# Side-chain swaps in an antibody Fv against a TF-B3 domain-containing protein

The target is a TF-B3 domain-containing protein from Cucurbitaceae, possibly a single domain of it: MAVIQNIIGECSPPFVKQLMKTDVTESQGRLALHKEFVTRNLIPMFNRGENLKNGISVTVYDSEGREYDMIFKFWTSKLYVLTKSWNKFYKSNNLTRPGEFISVWMFRHVVNRKLCFAIMRGDAEQR

The starting Fv, with each chain numbered sequentially: VH: QVQLVQSGAEVKKPGSSVKVSCKASGGSFSYRWMHWVRQAPGQGLEYLGYILAVFGYANYNEKFKGRVTITADKSTSTAYMELSSLRSEDTAVYYCARGRVLFDDDGLYYWGQGTMVTVSS VL: DVVMTQSPLSLPVTLGQPASISCRSSQSVKSLDGIDYLYWFQQRPGQSPRRLIYKASNLDSGVPDRFSGSGSGTDFTLKISRVEAEDVGVYYCMQDLKFPYTFGQGTKLEIK

Backbone model:
């Protein structure tokens, strides 16, 4: 992941998510993010004019440094989601099975100051 | 079970530098913040900063900016804290610490055993 | 920085009696989700700190239930219902809502 080190500014703590069937169902087209992660760690990083009701244009990076344009928003059903290119993301990263774990971070791009995410196949801690 | 094992005690002269290591086992290293905290003899706990190894991103308590450098080696699952321009006031036990995997638990659950750094003439 | 102020700084307690430690923050440690990011640690003589309480009131696994945490926003309390000899040590509160993380000064609990 050294590919994007030079662009990472303020960075959230990691969020580990176990993918649900609905996260990897093509007709859904979205990744759901847990409310506590968003409200504790992500919203405080927003600049003026960035709000989830209108949606925030973000760049999402995978482990190879590939870029995906997505929208980070709050749906009226009380879900925080990444959408737009999520189907392309999970297929390109072979994340097609529910139950797999991913790690998610949000960061501020140091040059263009856009909100970005890094999403990688990641492990829950083993016991 | 996560375990954090630190390097041994150090005796240093004023003006020199010290580099303390913290080797993690039993859990994900690269994807978690590793924190550094110190404690002068008979004194309280003081937060230094953290690193996120997967990105090489470190953030420092402004009090120590310019003197502290936190790094990580992902291949060995080892974090390092280097403190330069040492003063007698830097005599302390230095700890590494990290949270649990739980979504909302970054609150310093696992602690290293501590590394005593003594700064004396 | 968020200043964390503990009271008392020294707490002699008779064995078997209750103990109470106060922690006040200079700013709210409650996030937008309504959760207080306030933690309590115990440090026995010669040992690393041990976390007792996370998010103000949640007891960590393996911590005796005679310990409890309460409070909200800026005012927090750690209670020990019946002090035992093994409880000797220094107790710290900490917040991790705002960087840098900050600790209270510590409260030294002694048996008297």
């Amino acid at each position: 992941m050294a590919v994007i080190q030079n662009i990472i500014g303020e960075c959230s703590p990691p969020f580990v998510k176990q993918l649900m069937k609905t996260d990897v169902t093509e007709s859904q087209g979205r990744l759901a993010l847990h409310k506590e992660f968003v409200t504790r760690n992500l919203i405080p990083m927003f600049n003026r004019g960035e709000n989830l009701k209108n949606g925030i244009s973000v760049t999402v990076y995978d482990s190879e440094g590939r870029e995906y344009d997505m929208i980070f928003k709050f749906w009226t059903s009380k879900l925080y989601v990444l959408t737009k290119s999520w189907n392309k993301f999970y297929k390109s990263n072979n994340l097609t099975r529910p139950g797999e774990f991913i790690s998610v971070w949000m960061f501020r791009h140091v040059v263009n100051r856009k909100l970005c995410f890094a999403i990688m196949r990641g492990d829950a801690e083993q016991r | 079970q996560v375990q954090l094992v630190q390097s041994g005690a150090e005796v240093k002269k004023p003006g020199s530098s010290v580099k303390v290591s913290c080797k993690a086992s039993g859990g994900s290293f690269s994807y978690r913040w590793m924190h550094w905290v110190r404690q002068a003899p008979g004194q309280g706990l003081e937060y230094l900063g953290y690193i996120l190894a997967v990105f090489g991103y470190a953030n420092y308590n402004e009090k120590f900016k310019g003197r502290v450098t936190i790094t990580a080696d992902k291949s060995t699952s080892t974090a390092y804290m280097e403190l330069s321009s040492l003063r007698s006031e830097d005599t302390a036990v230095y700890y590494c610490a990290r949270g649990r995997v739980l979504f909302d638990d970054d609150g310093l659950y696992y602690w290293g055993q501590g590394t005593m750094v003594t700064v004396s003439s | 920085d968020v200043v964390m102020t503990q009271s008392p700084l020294s707490l002699p307690v008779t064995l078997g009696q209750p103990a109470s430690i106060s922690c006040r923050s200079s700013q709210s440690v409650k996030s937008l989700d309504g959760i207080d990011y306030l933690y309590w640690f115990q440090q026995r003589p010669g040992q690393s700190p041990r976390r007792l309480i996370y998010k103000a009131s949640n007891l960590d696994s393996g911590v005796p239930d005679r310990f409890s945490g309460s409070g909200s926003g800026t005012d927090f309390t750690l209670k020990i219902s019946r002090v035992e000899a093994e409880d000797v040590g220094v107790y710290y509160c900490m917040q991790d809502l705002k960087f840098p993380y900050t600790f209270g000064q510590g409260t030294k609990l002694e048996i008297k």

All structures and binding effects here are computed, and it would take experiments to confirm them.

## Heavy Y57H

Should heavy Y57H be considered a downgrade from the starting design?

Prediction: Yes, a downgrade. Heavy Y57, in CDR-H2, lies against the target loop of I8, G9, E10 and C11. The histidine cannot be placed reliably, so a loss of that packing is only a possible explanation. The starting design remains the baseline.

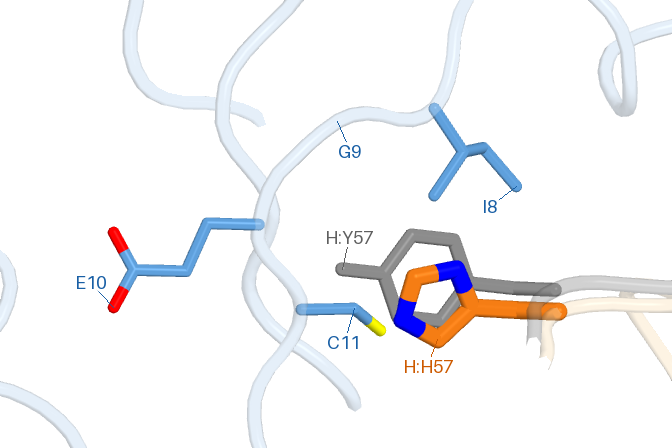
Heavy Y57H beside target I8, G9, E10 and C11, with the old side chain gray, the new one orange and target residues blue. Throughout, dashed lines are the polar contacts of just the one model drawn; the discussion ignores those that don't recur across predictions.

## Heavy D106N

How would heavy D106N change the interaction with the target?

Prediction: It would strengthen it. In CDR-H3, the aspartate only grazes target P13, whereas asparagine rests against P13 and P14 and hydrogen-bonds to the P14 backbone. A neutral amide is probably easier to bury beside prolines than a charged carboxylate. Elsewhere, heavy F55 reaches target I4 and light L32 leaves target I43. The swap joins the baseline.

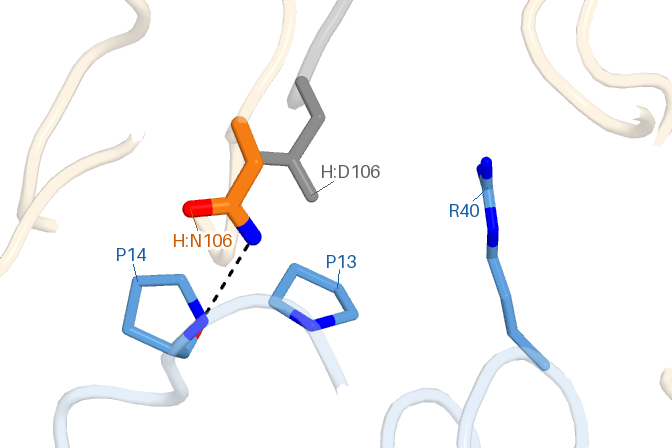
Heavy D106N with target P13, P14 and R40.

## Heavy L102E

Is heavy L102E a gain-of-affinity swap?

Prediction: Yes, computed affinity improves. Neither leucine nor glutamate keeps a consistent contact with the target from this CDR-H3 position, and heavy Y31 loses a hydrogen bond to the backbone of target R121. The contacts do not explain the gain, but the mutant becomes the baseline.

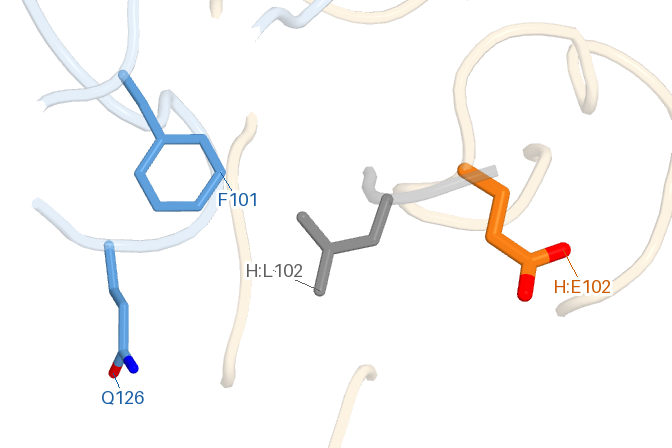
Heavy L102E with target F101 and Q126.

## Heavy D104N

Could heavy D104N cost the binder some of its grip?

Prediction: No, the modelled grip tightens greatly. This CDR-H3 aspartate sits close to target E36, another negative charge. Asparagine instead settles against target F15 and V16 and hydrogen-bonds to the V16 backbone, so it likely helps both by removing repulsion and by engaging a strand.

Heavy V101 also reaches target V16. Target R40 loses its salt bridge with light D96 but gains packing and a backbone hydrogen bond from light L97. The swap is carried forward.

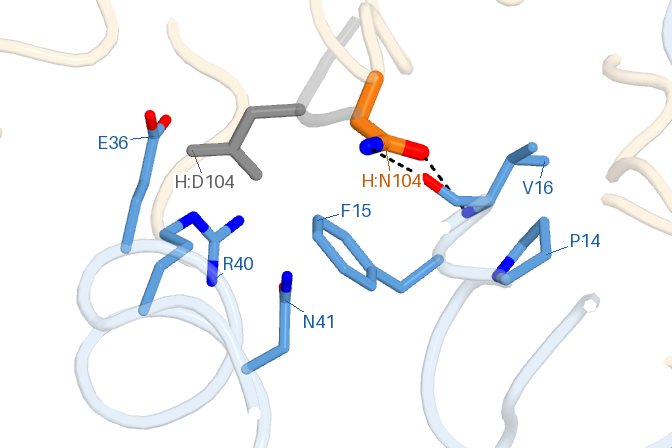
Heavy D104N among target P14, F15, V16, E36, R40 and N41.

## Heavy Y57H on the current baseline

With D106N/L102E/D104N in the heavy chain, does heavy Y57H make this a weaker binder?

Prediction: Not weaker; it is expected to be stronger, in fact. Here tyrosine touches target G9, E10 and C11, while histidine touches I8 and C11. Among other shifts, heavy F55 takes over target M1 from heavy V54, and light L32 meets target T39. The same swap hurt the starting design, which suggests that its value depends on how the altered CDR-H3 seats the antibody. Heavy H57 enters the baseline.

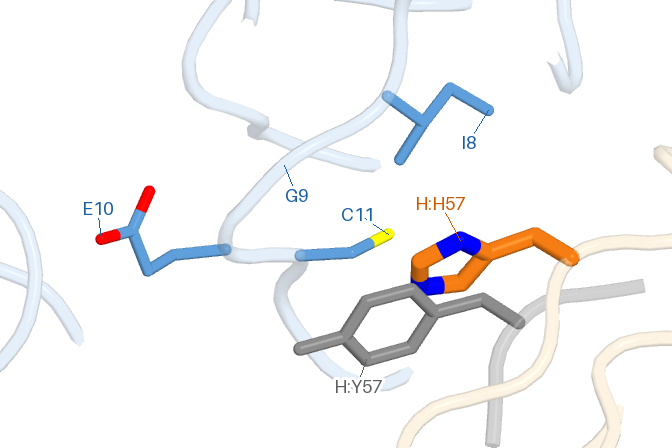
Heavy Y57H with target I8, G9, E10 and C11.

## Light S31W

True or false: the light S31W mutant and the baseline bind about equally?

Prediction: False; the mutant is predicted to bind worse. The CDR-L1 serine just brushes target T39, R40 and I43. Tryptophan leans on R40 and P44 and hydrogen-bonds to the T39 backbone, but light L32 loses target T39 and light I35 loses target E36. The big ring may make its contacts at its neighbors' expense. Serine stays.

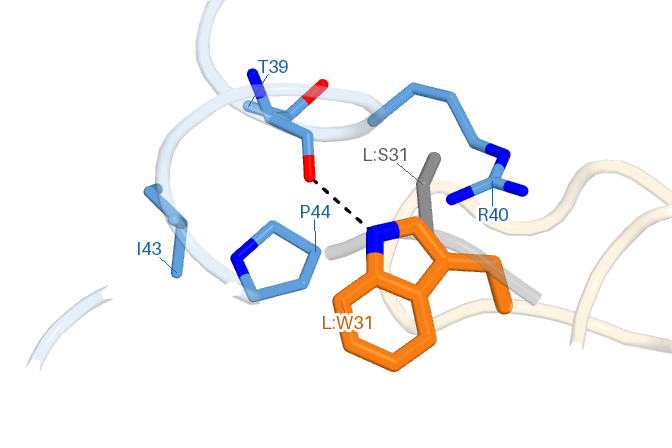
Light S31W with target T39, R40, I43 and P44.

## Light D33W

Is light D33W a step down from the baseline?

Prediction: Yes, a step down. Both residues lie against target K35 and T39 from CDR-L1, but only aspartate forms a salt bridge with K35. Light L32 and I35 also lose their contacts with target T39 and E36. Aromatic bulk seems a poor trade for the charge pair, and the baseline keeps aspartate.

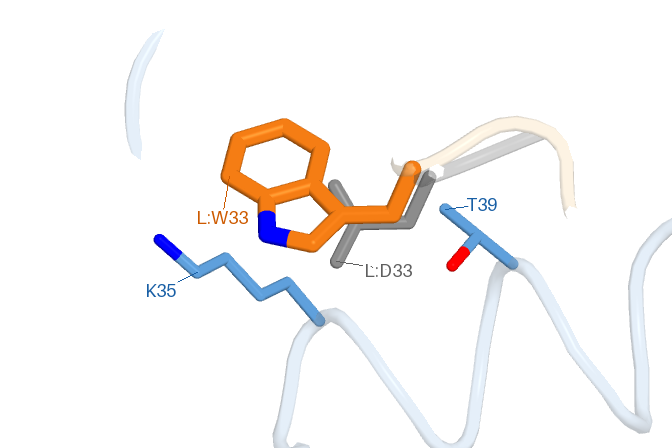
Light D33W with target K35 and T39.

## Heavy N106I

What would heavy N106I do to the interaction?

Prediction: It would weaken it sharply. Asparagine now simply rests on target P13, and isoleucine keeps that contact while adding R40. However, heavy Y31 loses a hydrogen bond to the target R121 backbone, heavy R32 leaves target P14, and heavy H57 leaves target I8. A branched, nonpolar side chain may unsettle the other heavy loops. Asparagine is retained.

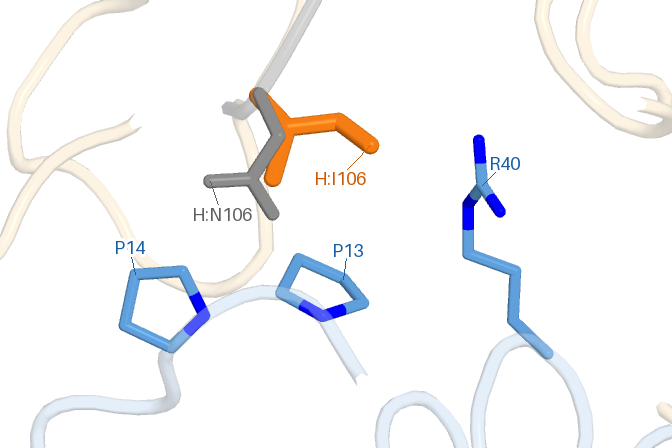
Heavy N106I with target P13, P14 and R40.

## Heavy H57T

Does heavy H57T raise affinity?

Prediction: No, it reduces predicted affinity. Histidine spans target I8 and C11, while the shorter threonine reaches only I8, and heavy L52 loses target W105. These losses apparently outweigh gains elsewhere, including a salt bridge between heavy E102 and target R127. Histidine stays.

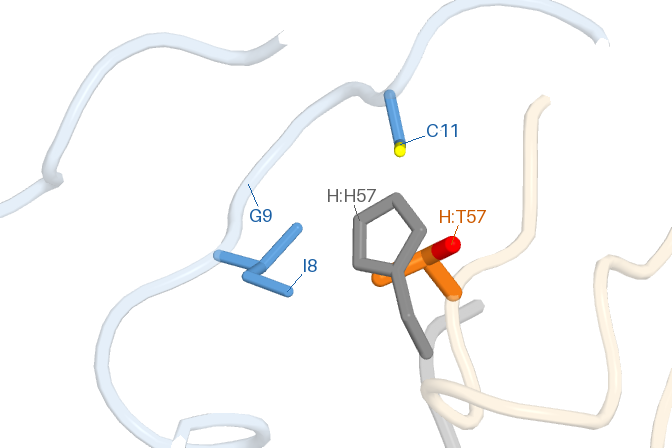
Heavy H57T with target I8, G9 and C11.

## Heavy W33Y

Could heavy W33Y loosen the binder's hold?

Prediction: Yes, the modelled hold loosens. The CDR-H1 tryptophan covers target C11, S12 and P13 and hydrogen-bonds to the S12 backbone. Tyrosine shifts to P13 and P14 and lacks that bond. The indole's broad face and NH donor probably suit this loop better, and the baseline is unchanged.

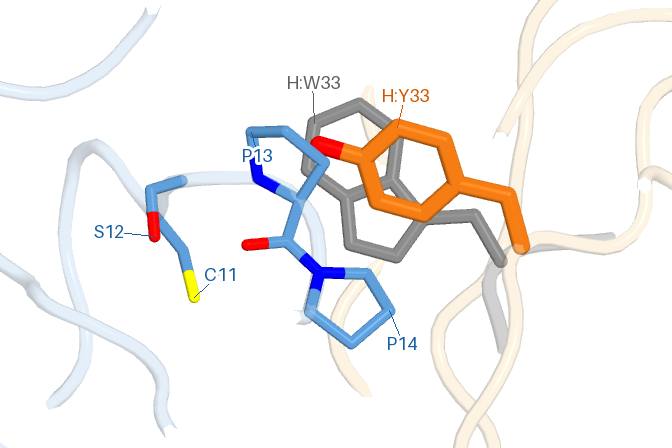
Heavy W33Y with target C11, S12, P13 and P14.

## Light D96S

Does light D96S make the antibody a weaker binder?

Prediction: Yes, it is computed to be much weaker. Both residues hydrogen-bond to target R40 through their own CDR-L3 backbone, so the direct contact does not explain the drop. Heavy H57 loses target I8 and heavy N106 loses target P13, hinting that the aspartate helps position other loops. It stays in the baseline.

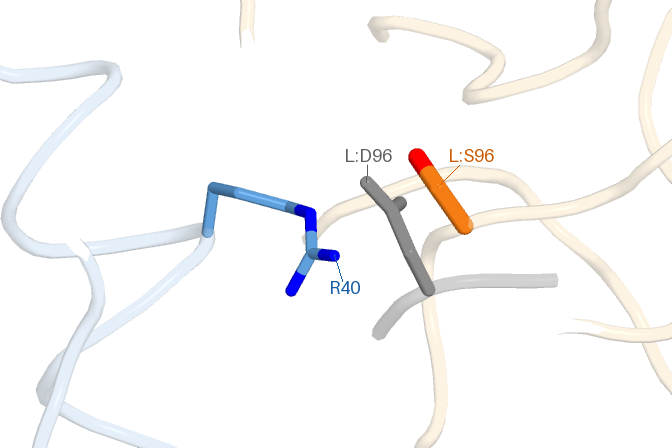
Light D96S with target R40.

## Light Y37F

The light Y37F mutant binds about as well as the baseline: true or false?

Prediction: False; it is expected to bind worse. Either ring sits against target R40 from CDR-L1. Without the hydroxyl, light I35 loses target E36, although light D33 gains a hydrogen bond to target T39. The tyrosine hydrogen-bonds to E36 in the starting design, so its polar tip may matter, though this baseline does not show that bond. Tyrosine is kept.

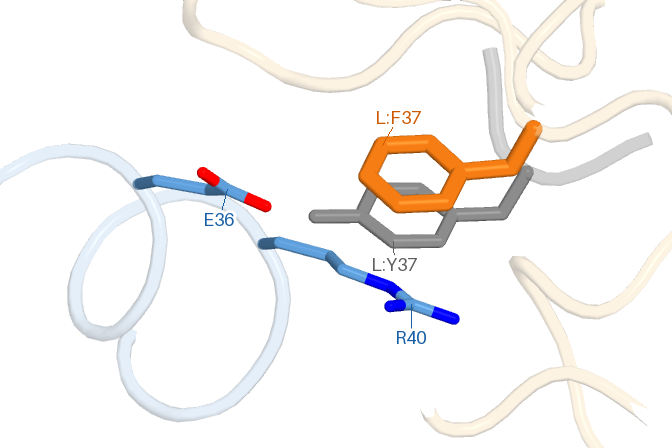
Light Y37F with target E36 and R40.

## Heavy L52Y

Should heavy L52Y count as a downgrade?

Prediction: Yes, a large one. The CDR-H2 leucine touches target W105. Tyrosine touches both W105 and P14, but heavy Y31 and V54 come off W105 and heavy R32 comes off P14. The larger ring probably crowds a patch that its neighbors already cover. The swap is dropped.

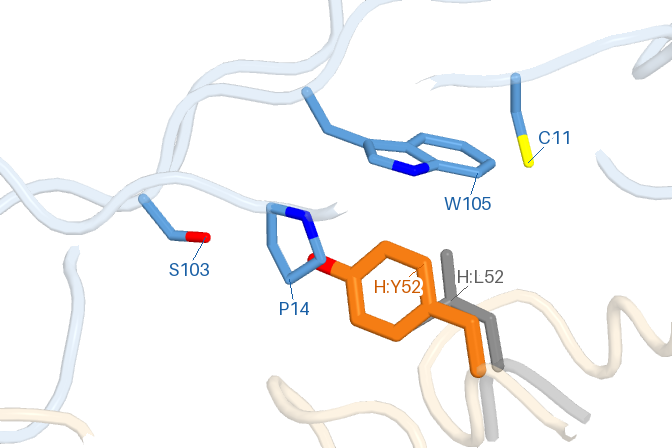
Heavy L52Y with target C11, P14, S103 and W105.

## Heavy S28G/L52D

How would heavy S28G/L52D affect the interaction?

Prediction: It would strengthen it. In CDR-H1, serine touches target Q126, whereas glycine only skims A124 and E125. At heavy position 52, aspartate replaces leucine's packing against target W105 with a hydrogen bond, presumably to the indole NH.

Heavy S30 and the backbone of heavy Y31 gain hydrogen bonds to target D123, while some packing is lost, including heavy F55 on target M120. Glycine's flexibility or the new W105 bond could be responsible, but neither swap is tested alone. Both are carried forward.

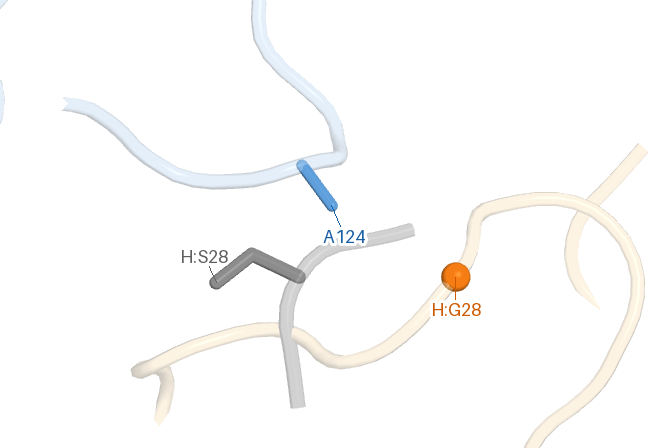
Heavy S28G near target A124, with the old binder laid onto the new pose.

## The resulting design

The best design carries heavy S28G/L52D/Y57H/L102E/D104N/D106N and an unchanged light chain. It is predicted to bind far better than the start.

Its sequence: VH: QVQLVQSGAEVKKPGSSVKVSCKASGGGFSYRWMHWVRQAPGQGLEYLGYIDAVFGHANYNEKFKGRVTITADKSTSTAYMELSSLRSEDTAVYYCARGRVEFNDNGLYYWGQGTMVTVSS VL: DVVMTQSPLSLPVTLGQPASISCRSSQSVKSLDGIDYLYWFQQRPGQSPRRLIYKASNLDSGVPDRFSGSGSGTDFTLKISRVEAEDVGVYYCMQDLKFPYTFGQGTKLEIK

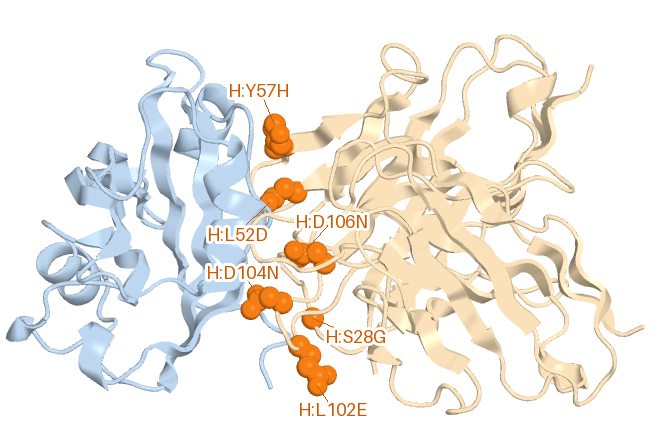
The whole final complex, with the target pale blue, the binder pale orange and side chains that differ from the start as orange spheres.

## What this target wants from a binder

The predictions favor aromatic and nonpolar cover from the heavy chain. Heavy Y31, V54 and F55 surround target W105, and heavy W33 lies along target S12 to P14, where it outperforms tyrosine. At heavy 104 and 106, they favor neutral asparagine over aspartate, against the target's V16 backbone and P13. Heavy D52 works when paired with G28, heavy H57 helps only in the altered CDR-H3 background, and heavy E102 helps with no clear contact.

Polar pairs complete the modelled interface: heavy R98 with target E125, light K55 and Y37 with target E36, and the backbones of light D96 and L97 with target R40. The predictions favor keeping the light Y37 hydroxyl and the aspartates at light 33 and 96.

They disfavor threonine at heavy 57, tryptophan at light 31 or 33, isoleucine at heavy 106 and tyrosine at heavy 52. Several of these add contacts of their own while their neighbors lose theirs, so a swap is best judged across the whole interface.